Swapping side chains on a helical minibinder for a PucR family regulator

The starting design was a 65-residue minibinder with two helices, modelled against a PucR family transcriptional regulator (a purine catabolism regulatory protein) from Candidatus Hakubella thermalkaliphila. All structures and binding outcomes described here came from computation, and none was measured.

Target sequence, possibly a single domain of the protein: MSVTVRDVLSLEVMKPAKLLAGKDGLGRKVRWVHVSDVPEPTRWLVGEEFILTNAVCISHEEALQEKFIYELESINAAGVAISCGGPFLKHVTEGMKRIANSFSLPLIELPWELRFVDIY

Starting binder sequence: MDELEKMKKEIIKMVKEFEKMMEEIKKLIGDDDEDKIYFEYVKQQFLQKLLAKIIQYELIKAAQA

Folding the sequences together gives this model.
């Protein structure tokens, strides 16, 4: 049985996550989970990845943020979670949400302070 | 040892490594803003890698159920 973005968001560890856009894509298959902080993630990915990023390489310019969403769709990414509220990207922008919605690409915001106290 | 148990042990190791890294950062953190931003970046990189491993573990566990 394939695992989907909806299944990822149902995990206890993902409880702090907020789905901000792309809800129609929650059925996308997740094959891989990958951390990517490079400016052009498509050079290293093969498709169906759920992407985690801190947005360090795109946080300074909205055009880069929007290009990033376009690039993820071009490789059939399953979705993306962006850790916001720290020293880089403060919030997922309205432009990013609009583009993610147009593709039905799940766009998720994570708090900068992640807690894993129940794992150990 | 099966793959799932191996992954769980790796996650536990990563949590312990994170705790050690945070203790070392406390010893090294200065008052200057660039140092604080750098350490926040290093911390967040580790936490994202840990989160990725946990998600992968849970997905494999669900697929085997």
């Amino acid at each position: 049985m394939s695992v989907t973005v909806r299944d990822v968001l149902s995990l206890e560890v993902m409880k702090p996550a907020k789905l901000l856009a792309g809800k129609d894509g929650l059925g996308r298959k997740v094959r891989w989970v990958h951390v990517s902080d490079v400016p052009e993630p498509t050079r290293w990915l093969v498709g169906e990845e759920f992407i985690l990023t801190n947005a360090v390489c795109i946080s300074h310019e909205e055009a880069l943020q929007e290009k990033f969403i376009y690039e993820l769709e071009s490789i059939n990414a399953a979705g993306v979670a962006i850790s916001c509220g720290g020293p880089f990207l403060k919030h997922v922008t309205e432009g990013m949400k609009r583009i993610a919605n147009s593709f039905s690409l799940p766009l998720i915001e994570l708090p900068w302070e992640l807690r894993f106290v129940d794992i150990y | 040892m099966d793959e799932l148990e191996k992954m769980k042990k790796e996650i536990i190791k990563m949590v312990k490594e994170f705790e050690k890294m945070m203790e070392e950062i406390k010893k090294l953190i200065g008052d200057d803003d660039e140092d604080k931003i750098y350490f926040e970046y290093v911390k967040q990189q580790f936490l994202q890698k840990l989160l990725a491993k946990i998600i992968q573990y849970e997905l494999i566990k669900a697929a085997q159920a």

The binder lay against the target along its second helix. Near the start of that helix, Ile37 and Tyr41 met a target loop around Phe88. In the middle, Gln44, Gln45 and Gln48 made hydrogen bonds to the target. Farther along, Leu47, Leu50, Leu51, Ile54, Ile55 and Leu59 covered a hydrophobic surface running from the target's Phe116 to its Val3. Each step below swapped binder residues in the best design so far, called the reference, and was judged against it.

The first step, Q44D/E58K, was predicted to weaken binding. Binder Gln44 had hydrogen-bonded to the target's Ser83, whereas the shorter, charged aspartate bonded to Asn54 instead, still touching Trp112. Lys58 rested against target Leu11 as the glutamate had. Losing the serine bond may have mattered, but the two swaps were not tested apart.

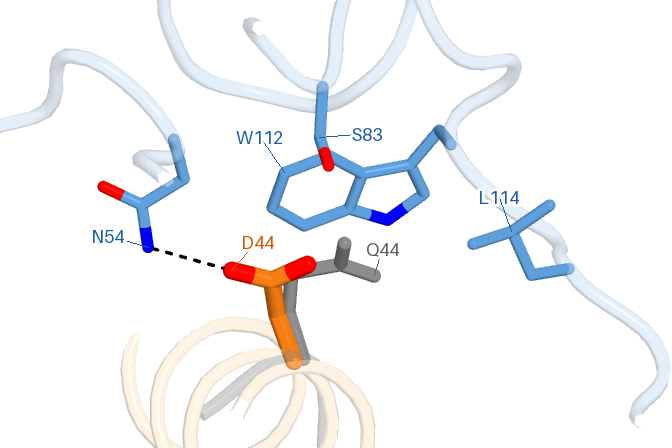
Q44D near target Asn54, Ser83 and Trp112, with the old side chain gray, the new one orange and target residues blue. In every panel, a dashed line is a polar contact in that particular model; the discussion ignores those that don't recur across predictions.

With Q48L, the design was predicted to bind more tightly, and it became the reference. The glutamine had hydrogen-bonded to the target's Ser83 and the backbone of Thr53. Leucine gave up those bonds, kept the contacts with Val35 and Thr53, and added Leu52 and Asn54. A buried amide must shed water to make its bonds, so a nonpolar side chain that fits may have been the better trade here.

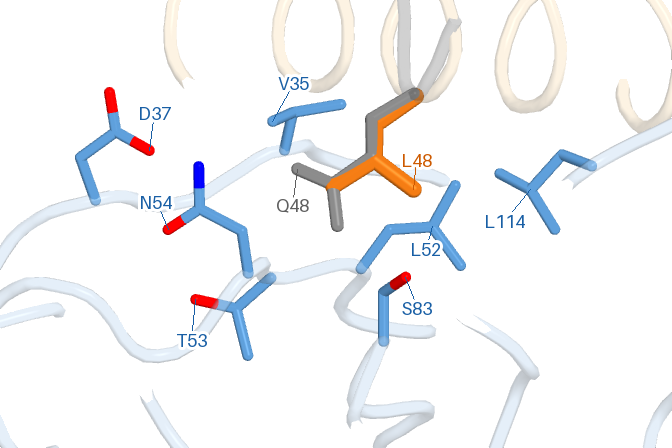
Q48L among target Val35, Leu52, Thr53, Asn54 and Ser83.

I37Y left predicted affinity about the same and was not kept. Tyrosine lay against the target's Pro87 and Phe88, just as isoleucine had. The larger ring found no new partner on this loop.

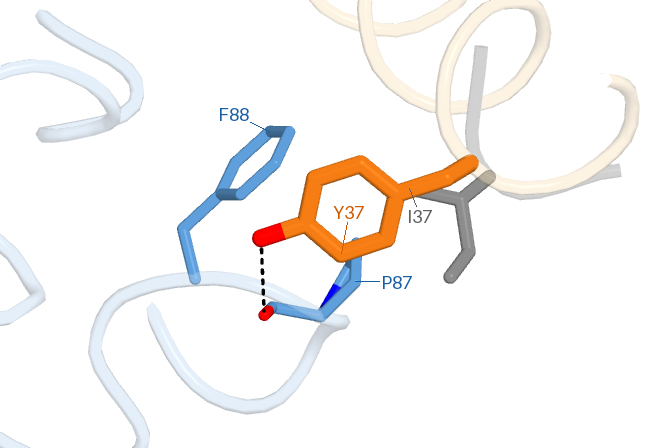
I37Y beside target Pro87 and Phe88.

The design carrying Q45D/L51F ranked lower. Binder Gln45 had hydrogen-bonded to the target's Asp37 and Asn54, but aspartate only grazed Asn54, and its charge would be a poor match for Asp37. Phe51 kept target Val13, Met14 and Phe116 but traded Leu52 for Leu110 and Leu114. Neighboring binder residues also lost contacts, and either swap could have been responsible.

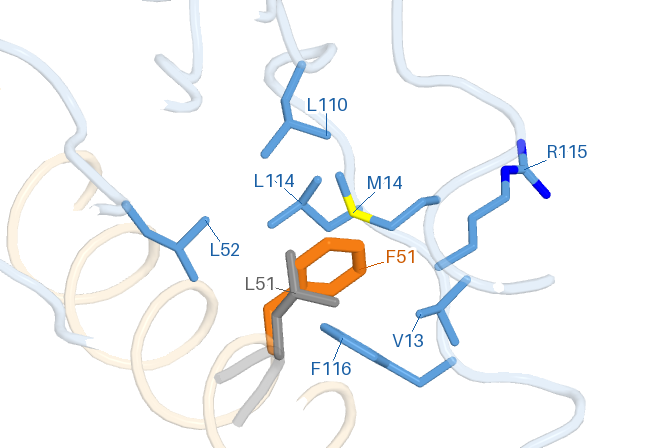
L51F among target Val13, Met14, Leu52, Leu110, Leu114 and Phe116.

L47V made no real difference to predicted binding, so leucine stayed. Valine still reached the target's Leu114 and Phe116, which suggests that a smaller hydrophobic side chain was enough to cover this spot.

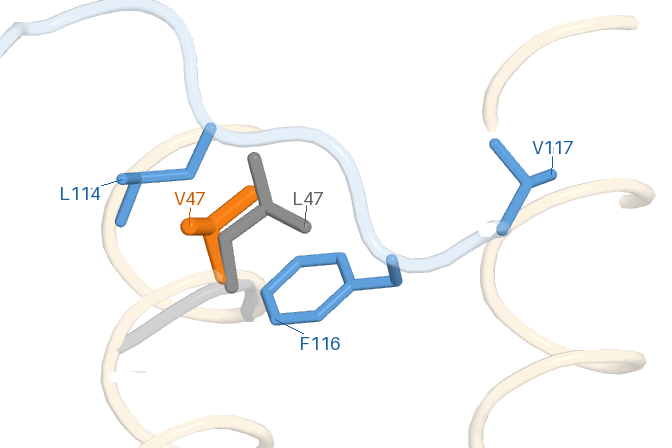
L47V next to target Leu114 and Phe116.

Predicted affinity was lower with L48I. Isoleucine retained the target's Val35, Thr53 and Asn54 but lost Leu52, and binder Tyr41 and Ala52 lost contacts too. Isoleucine has the same atoms as leucine but branches closer to the backbone, so shape probably mattered here as well as hydrophobicity.

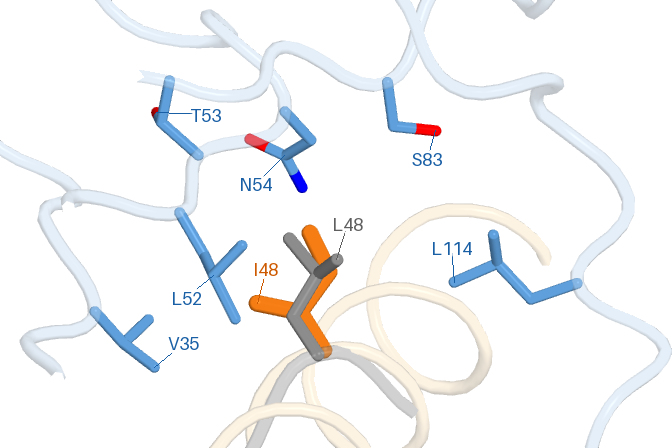
L48I with target Val35, Leu52, Thr53 and Asn54.

The pair L48M/A63D was expected to hurt. Methionine reached the target's Ser83 and Leu114 but let go of Asn54, while binder Gln44 lost a hydrogen bond to the backbone of target Trp112. Position 63 only brushed target Met1 before and after. That makes the flexible methionine the likelier cause, although it was not tested alone.

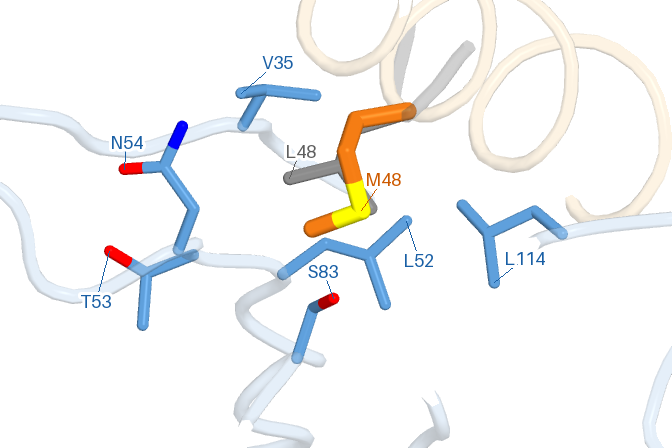
L48M with target Val35, Leu52, Thr53, Ser83 and Leu114.

Y41K/Q44N ranked about level with the reference and was set aside. Lysine kept the tyrosine's contacts with target Val56 and Phe88 but lost the one with Asn54 and a hydrogen bond to Asp37. Asn44 preserved the glutamine's bonds to target Ser83 and the Trp112 backbone, and added one to Asn54. A loss and a gain may have cancelled, or neither may have mattered much.

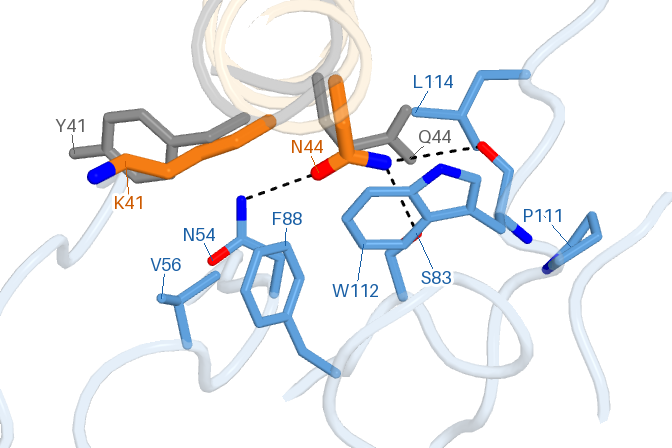
Y41K/Q44N near target Asn54, Val56, Ser83, Phe88 and Trp112.

After I37V, predicted affinity was essentially unchanged, and isoleucine was retained. Valine lost the target's Pro87 but still touched Phe88. Since tyrosine had also been neutral, this position seemed tolerant of different sizes.

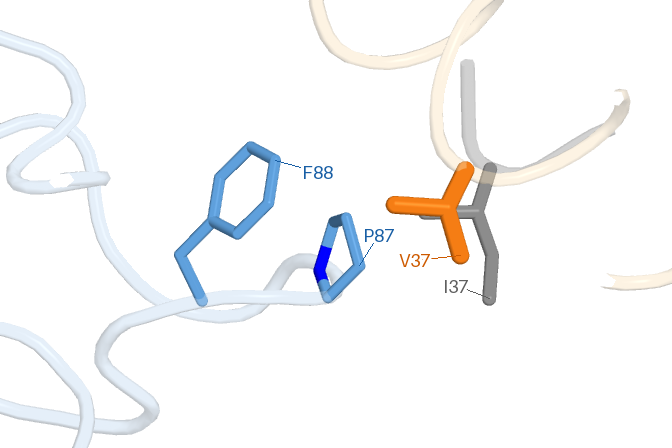
I37V beside target Pro87 and Phe88.

V15W/L50Y was expected neither to help nor to hurt, and the reference stood. On the binder's first helix, Val15 had only skimmed the target's Val117 and Tyr120, whereas tryptophan reached Phe116. Tyr50 leaned on that same target phenylalanine, as leucine had. Binder Tyr41 and Ile54 lost contacts meanwhile, perhaps offsetting any benefit from the added rings.

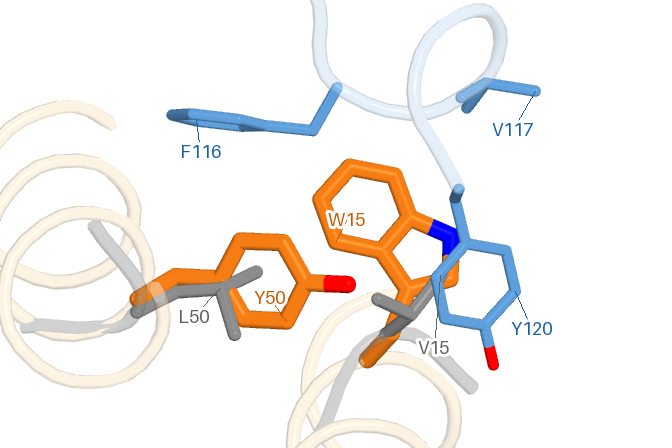
V15W/L50Y around target Phe116, Val117 and Tyr120.

The L48N variant was predicted to bind more weakly. Asparagine touched the target's Val35 and Leu52 but lost Thr53 and Asn54, and it made none of the original glutamine's hydrogen bonds. It probably paid the cost of burying a polar group while filling the site less well than leucine.

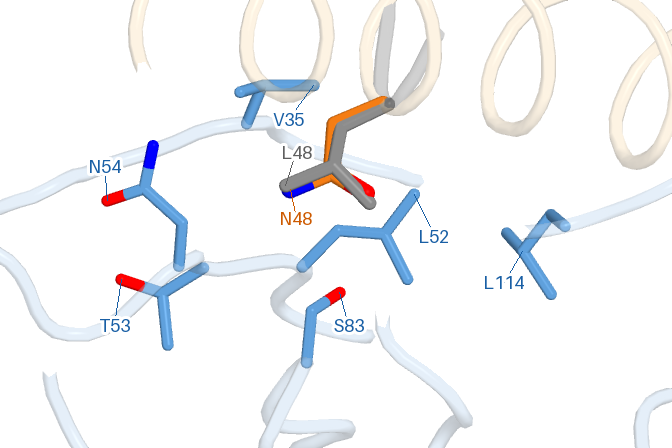
L48N with target Val35, Leu52, Thr53 and Asn54.

I37E/E40H also ranked lower. Glutamate at 37 lost the target's Phe88 and hardly reached Pro87, consistent with a charged group being a poor cover for a nonpolar loop. His40 lost the hydrogen bond that Glu40 had made to target Trp112, along with its Pro87 contact. Both swaps loosened this end of the interface, so the cost cannot be assigned to one.

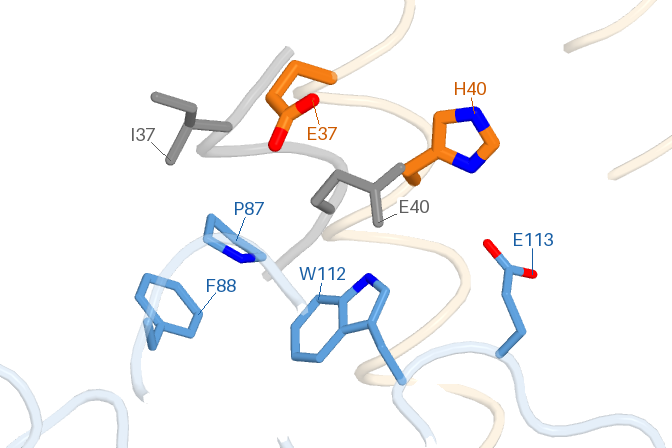
I37E/E40H near target Pro87, Phe88 and Trp112.

A63S had no appreciable effect on predicted binding and was dropped. Alanine had been in marginal contact with the target's Met1, and serine made no lasting contact. This end of the helix appeared to contribute little.

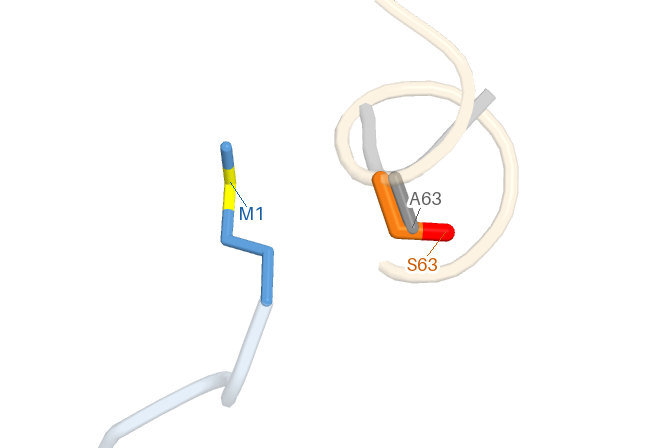
A63S near target Met1.

For L51F/A62G, predicted affinity was lower. This time Phe51 kept all of leucine's target partners and added Leu110 and Leu114, but binder Leu47 lost Leu114, and binder Ile11 and Ile54 lost target Tyr120. The ring may have crowded its neighbors, so a residue touching more need not mean a better interface. Glycine made no steady contact and tends to destabilize helices, which could also have contributed.

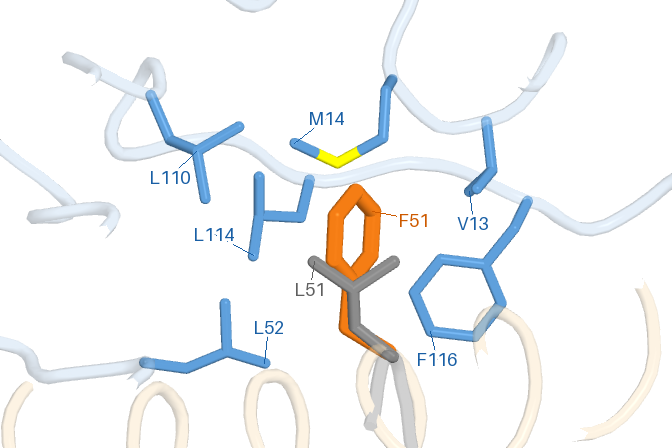
L51F among target Val13, Met14, Leu52, Leu110, Leu114 and Phe116.

L51R was predicted to weaken binding. Arginine left the hydrophobic pocket formed by the target's Val13, Met14, Leu52 and Phe116, lying instead along Leu110 and Leu114 and hydrogen-bonding to the backbone of Glu113. The new bond apparently did not make up for vacating a pocket that leucine fitted.

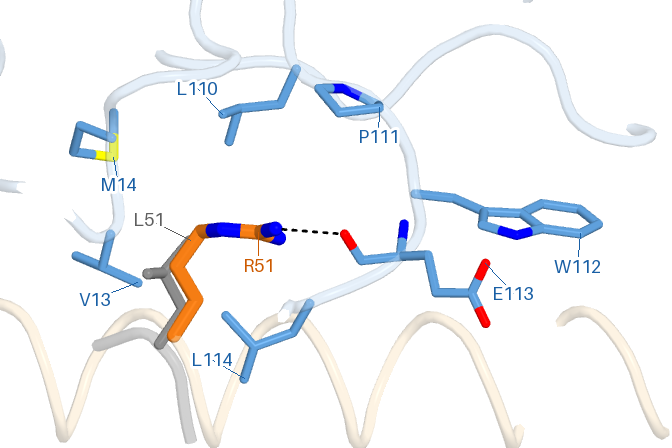
L51R with target Val13, Met14, Leu110, Glu113 and Leu114.

With L50D, the design was predicted to bind far more weakly. Leucine had rested against the target's Phe116, which aspartate scarcely reached. Aspartate offers little nonpolar surface, is costly to shield from water and favors helices much less than leucine. Any of these may have contributed, since the contact changes alone seem small for so large a drop.

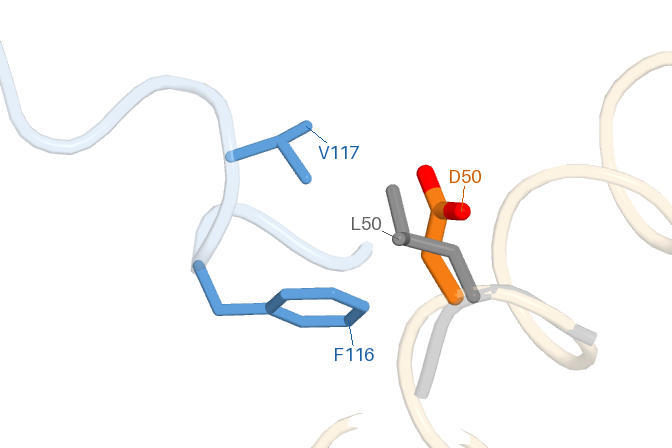
L50D beside target Phe116 and Val117.

L50F ranked lower as well, though less severely. Phenylalanine kept the target's Phe116 and added Ile119, but binder Ile54 lost its own contact with Phe116. The ring may have displaced that neighbor. Tyrosine had been tolerated here alongside V15W, however, so bulk alone is not a secure explanation.

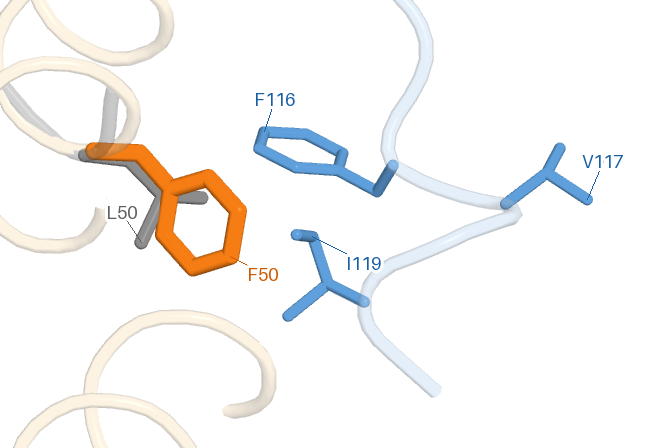
L50F beside target Phe116 and Ile119.

Q44N/Q45T was predicted to strengthen binding and became the new reference. Asn44 again added a hydrogen bond to the target's Asn54 while keeping those to Ser83 and the Trp112 backbone. Thr45 held on to Asn54 but gave up the bond to target Asp37, and binder Leu48 gained contact with target Leu114. Shorter polar side chains may have let the helix settle more snugly. Q44N had been neutral when paired with Y41K, so the gain can be credited only to the pair.

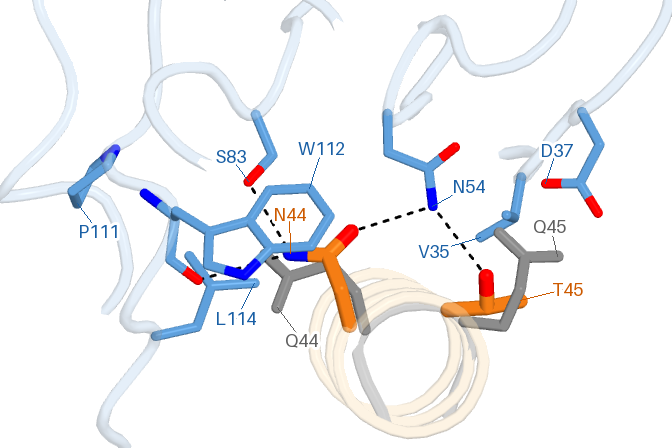
Q44N/Q45T near target Asp37, Asn54, Ser83 and Trp112.

The E19R/A62L design was predicted to bind more tightly than that reference, and both swaps were kept. Binder Glu19 had made no steady contact, whereas arginine reached from the first helix to hydrogen-bond with the backbone of target Tyr120. Leu62 lightly touched the target's Val3, Asp7 and Leu11, where alanine had been out of steady contact. Binder Val15, Phe18 and Leu47 also gained contact with target Val117. Closer engagement of the first helix is a plausible reason, though the swaps were not separated.

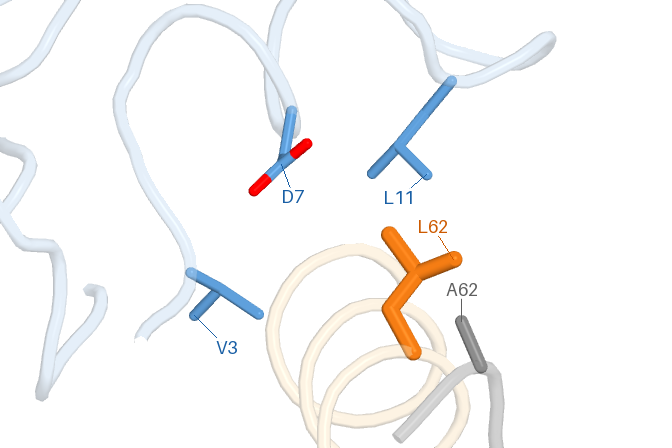
A62L near target Val3, Asp7 and Leu11.

That design, carrying E19R/Q44N/Q45T/Q48L/A62L, was the best overall. It ranked far higher than the start, and its interface was predicted with confidence.

Final binder sequence: MDELEKMKKEIIKMVKEFRKMMEEIKKLIGDDDEDKIYFEYVKNTFLLKLLAKIIQYELIKLAQA

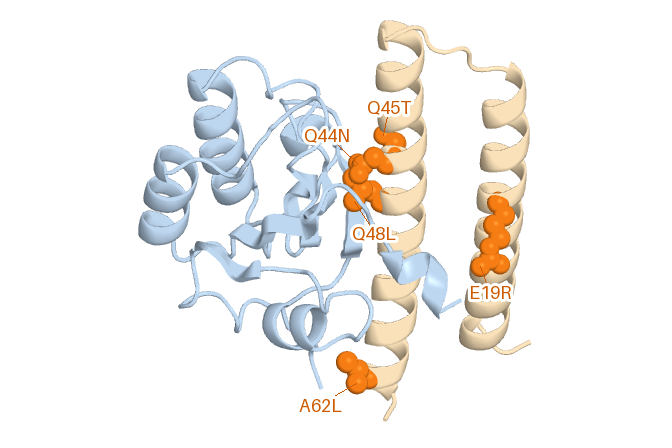
The whole final complex, with the target pale blue, the binder pale orange and the side chains that differ from the start as orange spheres.

For this target, the predictions favor a helix with well-fitted aliphatic side chains at its center. Leucine was the preferred residue at binder position 48, against target Val35 and Thr53; at 51, in the pocket of Val13, Met14, Leu52 and Phe116; and at 50, beside Phe116. Binder Ile54, Ile55 and Leu59 extended this nonpolar face but were never varied. Position 47 accepted leucine or valine, 37 accepted isoleucine, valine or tyrosine, and 63 mattered little.

Beside that core, the predictions favor short, neutral hydrogen-bonding residues, with binder Asn44 and Thr45 together serving target Asn54, Ser83 and Trp112. They also favor the pairing of binder Arg19 and Leu62, which extended the interface at its edges. They argue most strongly against aspartate at 50, and also against phenylalanine at 50, arginine at 51, and amides or isoleucine at 48. Phenylalanine at 51, methionine at 48, histidine at 40 and acidic residues at 37, 44 or 45 call for caution, though each was tested only in combination.